How does an antibody hold a surface that is greasy in one place and charged in the next? That was the problem posed by the BFD-like [2Fe-2S]-binding domain-containing protein from Wolinella succinogenes. Its helices and loops set aromatic rings beside acidic and basic side chains, and covering a ring could mean stripping water from a neighboring charge.

The target sequence was: MFDPHHRVLDRIVCECGGKTTREAIVIFQNTSLPFRKAKKLVTGCDRVCCRKALEKLFDMSFYGEFDLDEIERLLG

The starting antibody Fv was: VH: EVKLVESGGGLVQPGGSLSLSCAASGFTFSNSFMTWVRQPPGKALEWLALIGNKNLGETTEYSASVKGRFTISRDNSQSILYLQMNALRAEDSATYYCTRDGKTAQYIKYWGQGTTLTVSS VL: DIQMTQSPASLSVSVGETVTITCRATKNIILELAWYQQKQGRSPQLLVYAADRLADGVPSRFSGSGSGTQFSLRINSLQSEDFGNYYCQHADDYPFTFGGGTKLEIK

A model of the two together, with the target as the first chain:
């Protein structure tokens, strides 16, 4: 669970796909795909952009243990 | 401390069946993807099967070598992973490992000690 | 399915030497590769994940590199405890196949 009002949730998580952190969490929580394939659903590409932030968010989403302050730090 | 303990290995005849179990502790089992990997004596590791977590409907994936013969399942209330193996063949003889991913949900950090299956007449 | 080809299949080297083991994928797997060490009679241990990230507790003499279809594990200043088998595994898409292994023997 996470604070549904955390400001990072409405930020763009990666410019490549234009999706917000909130949208990425929904995608990650609704797929059984491995990380690279799940990341592609968020970013629309196979580049390594945004990998650090999206890796952390992917783990957080699957284990249900969120540190959104860490995601905000990774997004800058 | 994450702990995975396999059991149920033994000697079976070709065409026979056997069920393996893996008792898991030290983590929230129902949130984890769980995997079976095997290793025939003196040979390479072989990824066999995966079962997803409760929230994703416990979807399964199988290697082609065991699809249709083996069934992965889980009991989240008891924190036990299962592998039902039917139509066993000599090439299924191996040590079977119960595994759990690490930080990124797809790299295997945690391995059990293994349980050994021998398929022999 | 993505296949992983490891080389060499075996190698015999002296303590203190540097070795490189390679792994090739049949498809572009970006950075989705791990390396494992397995000592005789024991379960495998994760050494490297995401191609070049060292797992916790693994000595810094181990390093991974590569991307796409070609990857390497390097062991600097080989120690006697490093002998055993090494495996790569991809995590790009199911099934997560392993390489055929490399047996590292210490002279």

Nothing here was made or tested; structures and outcomes alike were computed. H: and L: mark the antibody's heavy and light chains, each numbered sequentially, and unprefixed residues belong to the target. Each variant was compared with the template, the best design up to that point.

The first variant carried T to R at position H:104, Y to W at H:107, R to N at L:53 and D to W at L:92. In CDR-H3, H:T104 had grazed E55, F58 and D59, and H:Y107 had grazed R51. L:R53 had formed a salt bridge with E55, despite lying near the like-charged R51, and L:D92 had formed one with R36. Following these mutations, the complex was predicted to be far less stable. No reliable pose emerged, perhaps because the charge pairs were gone.

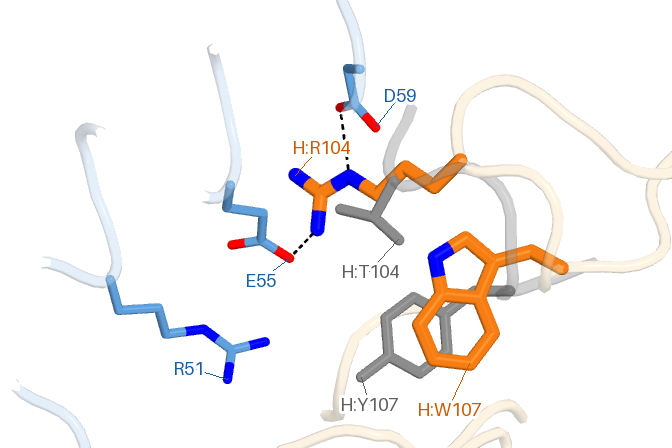
T to R at H:104 and Y to W at H:107 near R51, E55 and D59, with old side chains gray, new ones orange and target residues blue. Here and below, any dashes link polar atoms that lie close in one sampled model; some don't hold up in repeat predictions, and the text doesn't count them.

The next combined N to Y at H:53, Q to L at H:106, R to K at L:53 and D to Y at L:92. H:N53 had brushed F62 and H:Q106 had brushed F35 and F58, while the light-chain residues had paired with E55 and R36. The modeled grip loosened greatly, leaving the pose uncertain. Lysine kept the positive charge, but tyrosine could not replace the acid facing R36, one plausible cause.

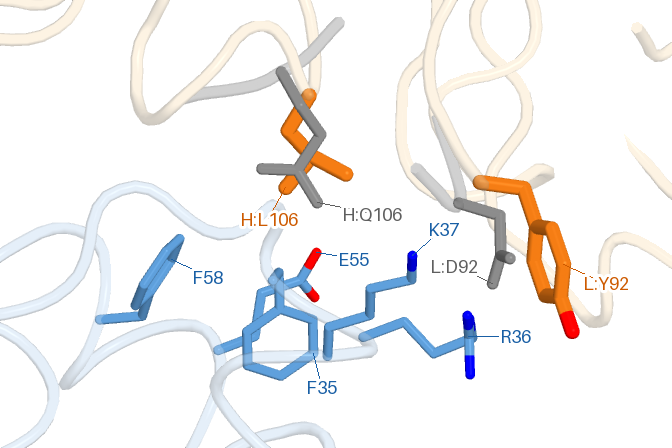
D to Y at L:92 and Q to L at H:106, with F35, R36, K37, E55 and F58.

Then came L to Y at H:56, Y to W at H:107, L to F at L:31 and A to V at L:91. H:L56, in CDR-H2, had rested on N30, T31, S32 and F62, and L:L31 on V48 and R51. H:Y107 and L:A91 had only skimmed R51 and P34, respectively. In the model, this set appeared to impair binding severely, and no dependable pose was found. Every replacement was larger, so crowding was a possibility.

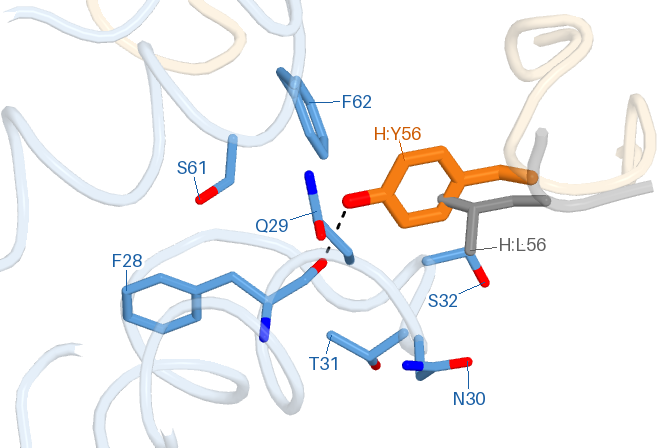
L to Y at H:56, with N30, T31, S32 and F62.

Another variant changed CDR-L3, with D to Y at L:92 and Y to W at L:94. The aspartate had paired with R36; the tyrosine had lain against P34 and hydrogen-bonded to the backbone of S32. Predicted affinity fell steeply, with no trustworthy pose. The larger rings probably could not reproduce those polar contacts.

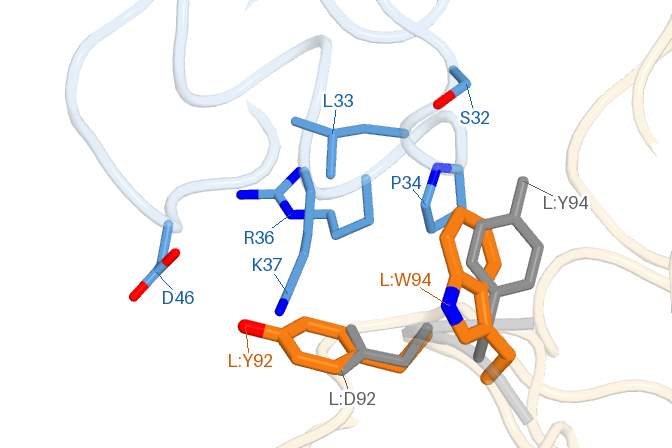
Y to W at L:94 and D to Y at L:92, with S32, P34, R36 and K37.

L to W at H:56 was then paired with Y to M at L:94. Both old residues had touched the target loop around S32, the tyrosine through its backbone hydrogen bond. The computed complex was far less stable and had no well-defined pose. Methionine lacks a hydroxyl, and tryptophan may have been too bulky, but their effects could not be separated.

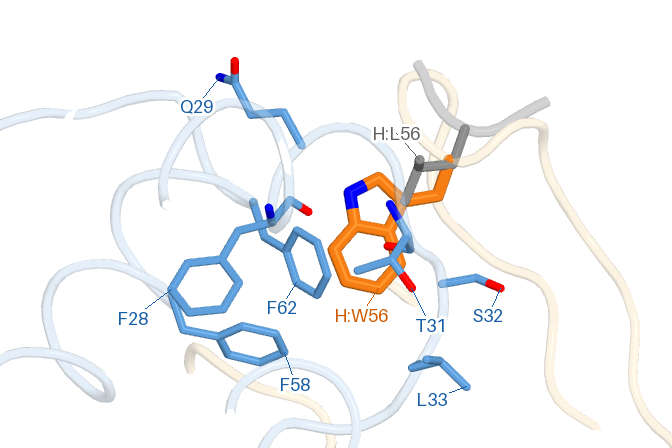
L to W at H:56, laid onto the template's pose, with Q29, T31, S32 and F62.

In CDR-H1, N to D at H:31 accompanied F to Y at H:33. The asparagine had grazed F62 and Y63, and the phenylalanine had packed against S32 and F62. The predicted grip loosened. H:Y33 kept the same partners and H:D31 still grazed F62, so the contacts explained little. Added polarity beside an aromatic patch may have been costly.

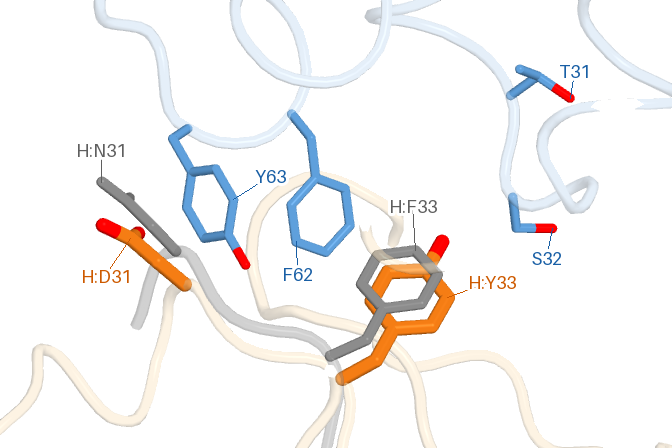
F to Y at H:33 and N to D at H:31, with S32, F62 and Y63.

In CDR-H3, K to R at H:103 came with A to L at H:105. The lysine had only brushed D59 and Y63, and the alanine had made no lasting contact. Modeled together, they appeared to enhance binding, and this variant became the template. H:R103 now lay against F58 and F62, and H:L105 reached F35 and E55. Arginine's flat guanidinium group suits aromatic faces, and leucine probably filled space that alanine had left empty.

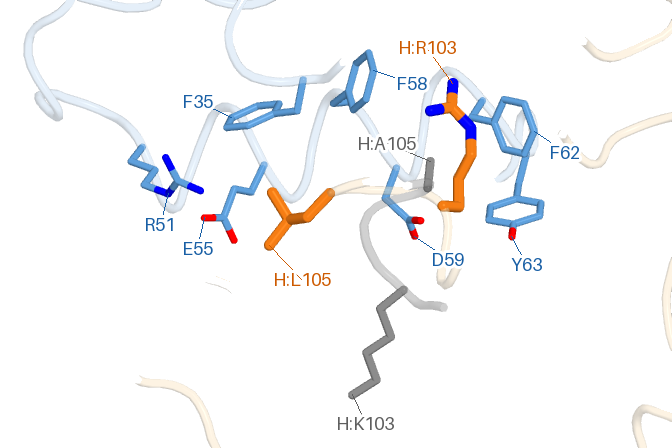
K to R at H:103 and A to L at H:105, with the earlier binder laid onto the new pose near F35, E55, F58 and F62.

On that template came R to L at H:103 and T to V at H:104. The arginine had covered F58 and F62, and the threonine now hydrogen-bonded to D59. Predicted affinity fell. H:L103 touched F62 and Y63 but not F58, while H:V104 packed against E55 and D59 without the hydrogen bond. Either loss could have mattered.

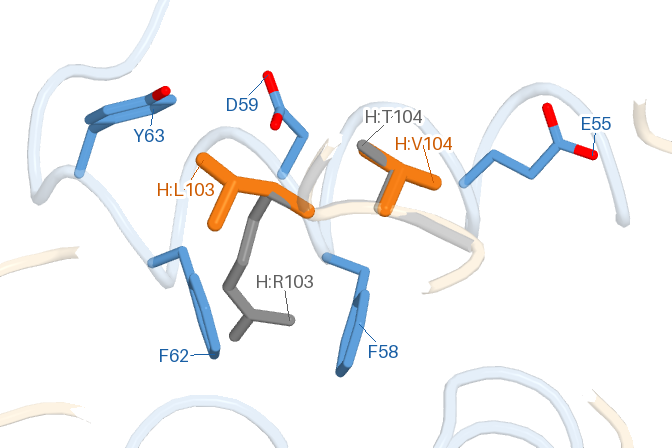
R to L at H:103 and T to V at H:104, with E55, F58, D59, F62 and Y63.

The next variant held F to W at H:33, R to M at H:103, T to K at H:104 and F to E at L:96. H:F33 had touched S32 and F62, H:R103 had touched F58 and F62, H:T104 had bonded to D59, and L:F96 had lain on P34. The complex was predicted to be much less stable, and its pose was unresolved. Putting a charge against the nonpolar proline was one suspect among several.

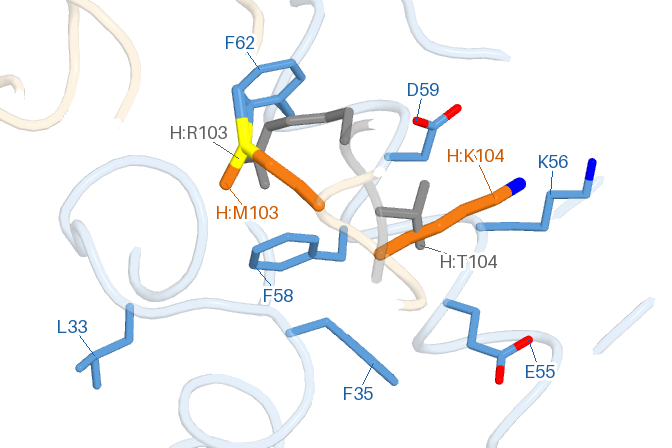
T to K at H:104 and R to M at H:103, with E55, F58, D59 and F62.

D to I at H:101 was then combined with T to V at H:104. The aspartate had made no steady contact; the threonine had bonded to D59. The modeled grip tightened, and both mutations entered the template. H:V104 packed against F58 and D59, H:N31 settled on F62, and H:R103 gained S32, which H:L56 lost. H:I101 still made no steady contact, so any contribution was probably indirect, through loop shape. Valine had now appeared in both a gain and a loss, which pointed to its neighbors rather than to that hydrogen bond as the deciding factor.

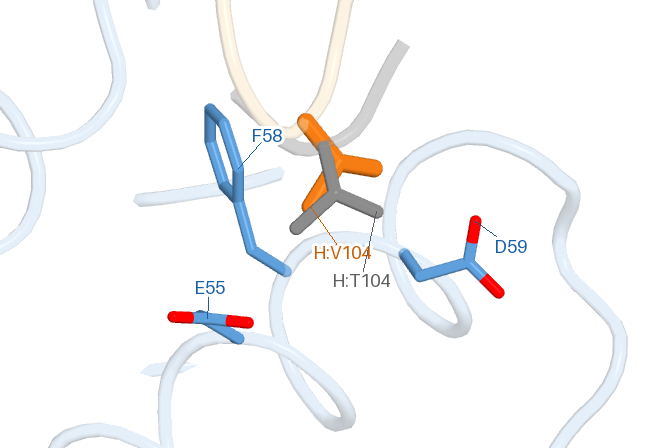
T to V at H:104, with E55, F58 and D59.

Next were R to G at H:103 and Y to P at L:94. Besides packing on S32, F58 and F62, the arginine by now hydrogen-bonded to the backbone of T31 and L33. The tyrosine had bonded to the backbone of S32 and covered P34. In the model, the pair appeared to impair binding severely, leaving no credible pose. Both chains had given up side chains that likely anchored the same target loop.

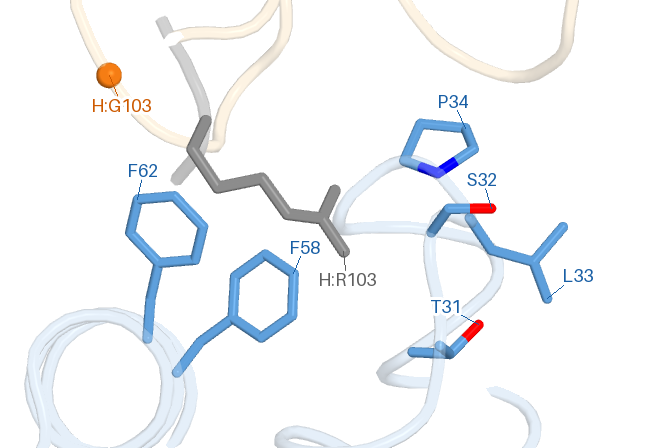
R to G at H:103, laid onto the template's pose, with T31, S32, L33, F58 and F62.

T to S at H:59 came with Q to K at H:106. The threonine had hydrogen-bonded to S32; the glutamine had packed on P34 and bonded to the backbone of F35. Computed affinity dropped. Serine kept its bond, but lysine merely skimmed S32, L33 and P34. H:R103 traded its hold on T31 and S32 for Y63 and a salt bridge with D59. Losing the glutamine's amide seemed the likelier cause, and the new salt bridge did not compensate.

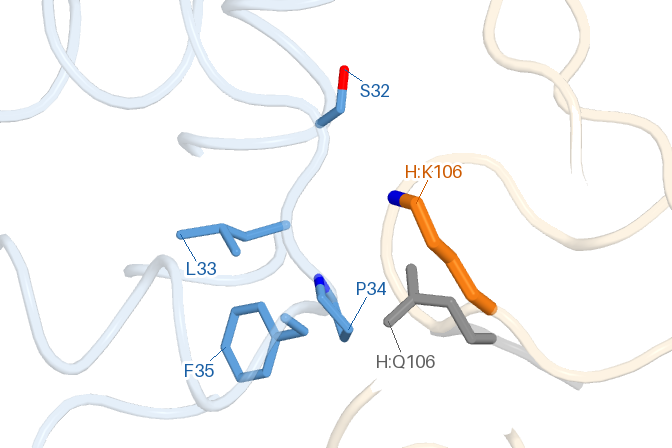
Q to K at H:106, with S32, L33, P34 and F35.

N to D at H:31 was tried again, with F to H at H:33. In this template, the asparagine had rested on F62 and the phenylalanine on S32. The predicted complex was far less stable. H:D31 moved to Y63 and H:H33 to F62, while H:R103 picked up D59 and Y63. H:L56 lost N30 and T31, and H:T59 lost its bond to S32, suggesting that the heavy chain had slipped along the target.

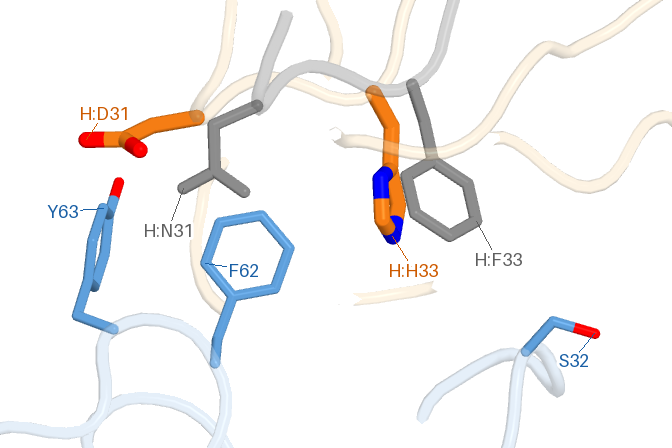
N to D at H:31 and F to H at H:33, with S32, F62 and Y63.

On the light chain, R to N at L:53 joined D to Q at L:93. The arginine had paired with E55 near R51, and the aspartate had lain against K37. The computed grip loosened sharply. L:N53 made no steady contact, L:Q93 only brushed P34 and K37, and H:N31 and H:N53 both left F62. Removing the charges that complemented E55 and K37 apparently outweighed any relief from repulsion by R51.

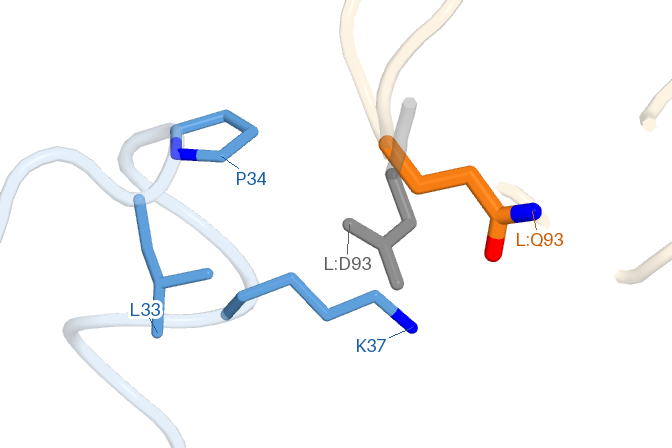
D to Q at L:93, with L33, P34 and K37.

A heavy-chain variant brought G to S at H:52, N to V at H:53, V to T at H:104 and I to M at H:108. H:N53 had packed on F62 and H:V104 on F58 and D59; the other two had made no steady contact. The modeled set appeared to enhance binding and became the template. H:V53 offered F62 a nonpolar surface, and the restored H:T104 touched E55 and regained its bond to D59. H:S52 grazed S32, H:L56 recovered S32, and H:M108 stayed off the target. The valine and threonine were plausible contributors, though neither was tested alone.

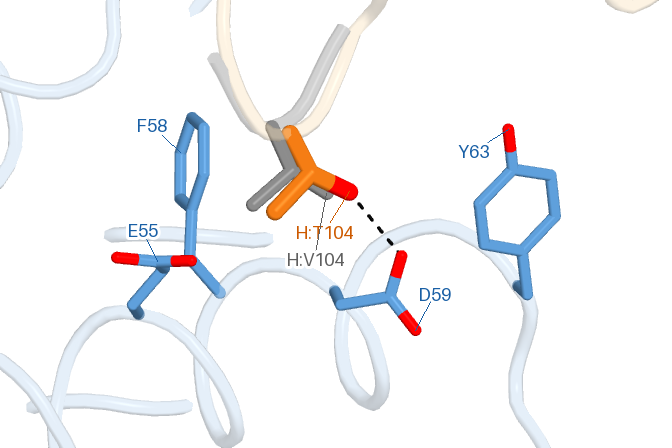
V to T at H:104, with E55, F58 and D59.

Then came L to R at H:56, L to S at H:105, I to V at L:30 and D to G at L:93. H:L56 had covered N30, T31 and S32, and H:L105 had covered F35 and E55. L:I30 had touched R36 and D46, and L:D93 had touched K37. Predicted affinity fell steeply, and no convincing pose remained. The smaller side chains probably gave up packing, while the arginine may have crowded the target loop.

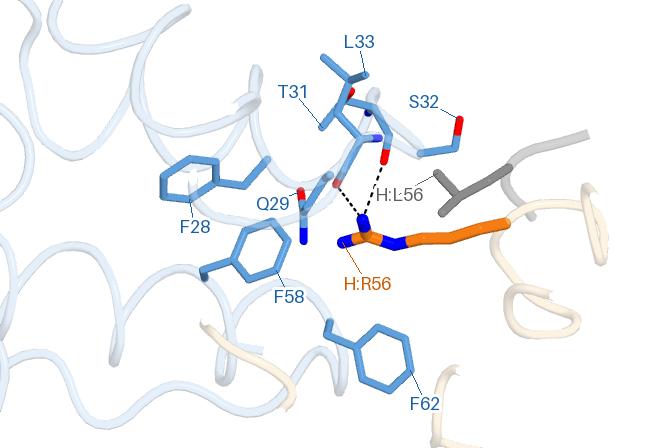
L to R at H:56, with Q29, T31, S32 and F62.

The best design was therefore the one carrying H:S52, H:V53, H:I101, H:R103, H:L105 and H:M108, with threonine back at H:104 and the light chain unchanged. It was predicted to bind far better than the start, through a confidently modeled interface.

Its sequence was: VH: EVKLVESGGGLVQPGGSLSLSCAASGFTFSNSFMTWVRQPPGKALEWLALISVKNLGETTEYSASVKGRFTISRDNSQSILYLQMNALRAEDSATYYCTRIGRTLQYMKYWGQGTTLTVSS VL: DIQMTQSPASLSVSVGETVTITCRATKNIILELAWYQQKQGRSPQLLVYAADRLADGVPSRFSGSGSGTQFSLRINSLQSEDFGNYYCQHADDYPFTFGGGTKLEIK

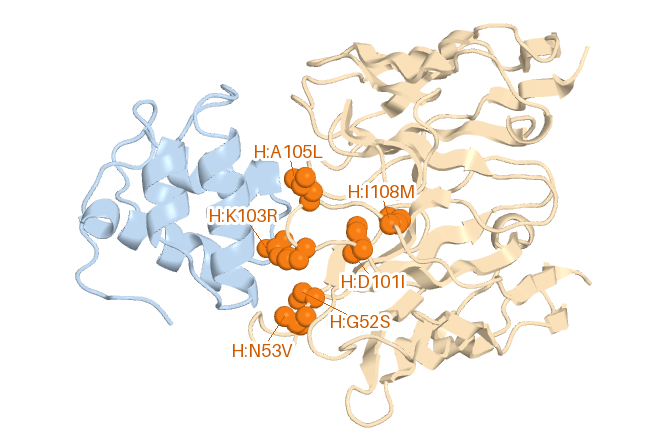
The final complex, with the target pale blue, the binder pale orange and the side chains that differ from the start as orange spheres.

So what did this target want? Mutations always came in groups, so these preferences were inferences. At the aromatic patch of F35, F58 and F62, the predictions favored nonpolar cover from H:F33, H:V53 and H:L105, with a neutral H:N31 alongside and H:R103 spanning from the rings to the loop backbone. Near D59, they accepted a compact threonine or valine at H:104.

Along the stretch from N30 to F35, they favored hydrogen bonds from H:T59, H:Q106 and L:Y94, with packing from H:L56 and L:F96. On the charged flank, they favored opposite charges: L:D92 and L:D93 for R36 and K37, L:E32 for R51 and L:R53 for E55, with L:I30 and L:L31 packed nearby.

The predictions went against variants with larger side chains at H:56, long basic ones at H:104, aromatics at L:92, or replacements for H:F33, H:R103 or L:Y94. They favored filling out the heavy chain's loose contacts while keeping the light chain's charge pairs intact.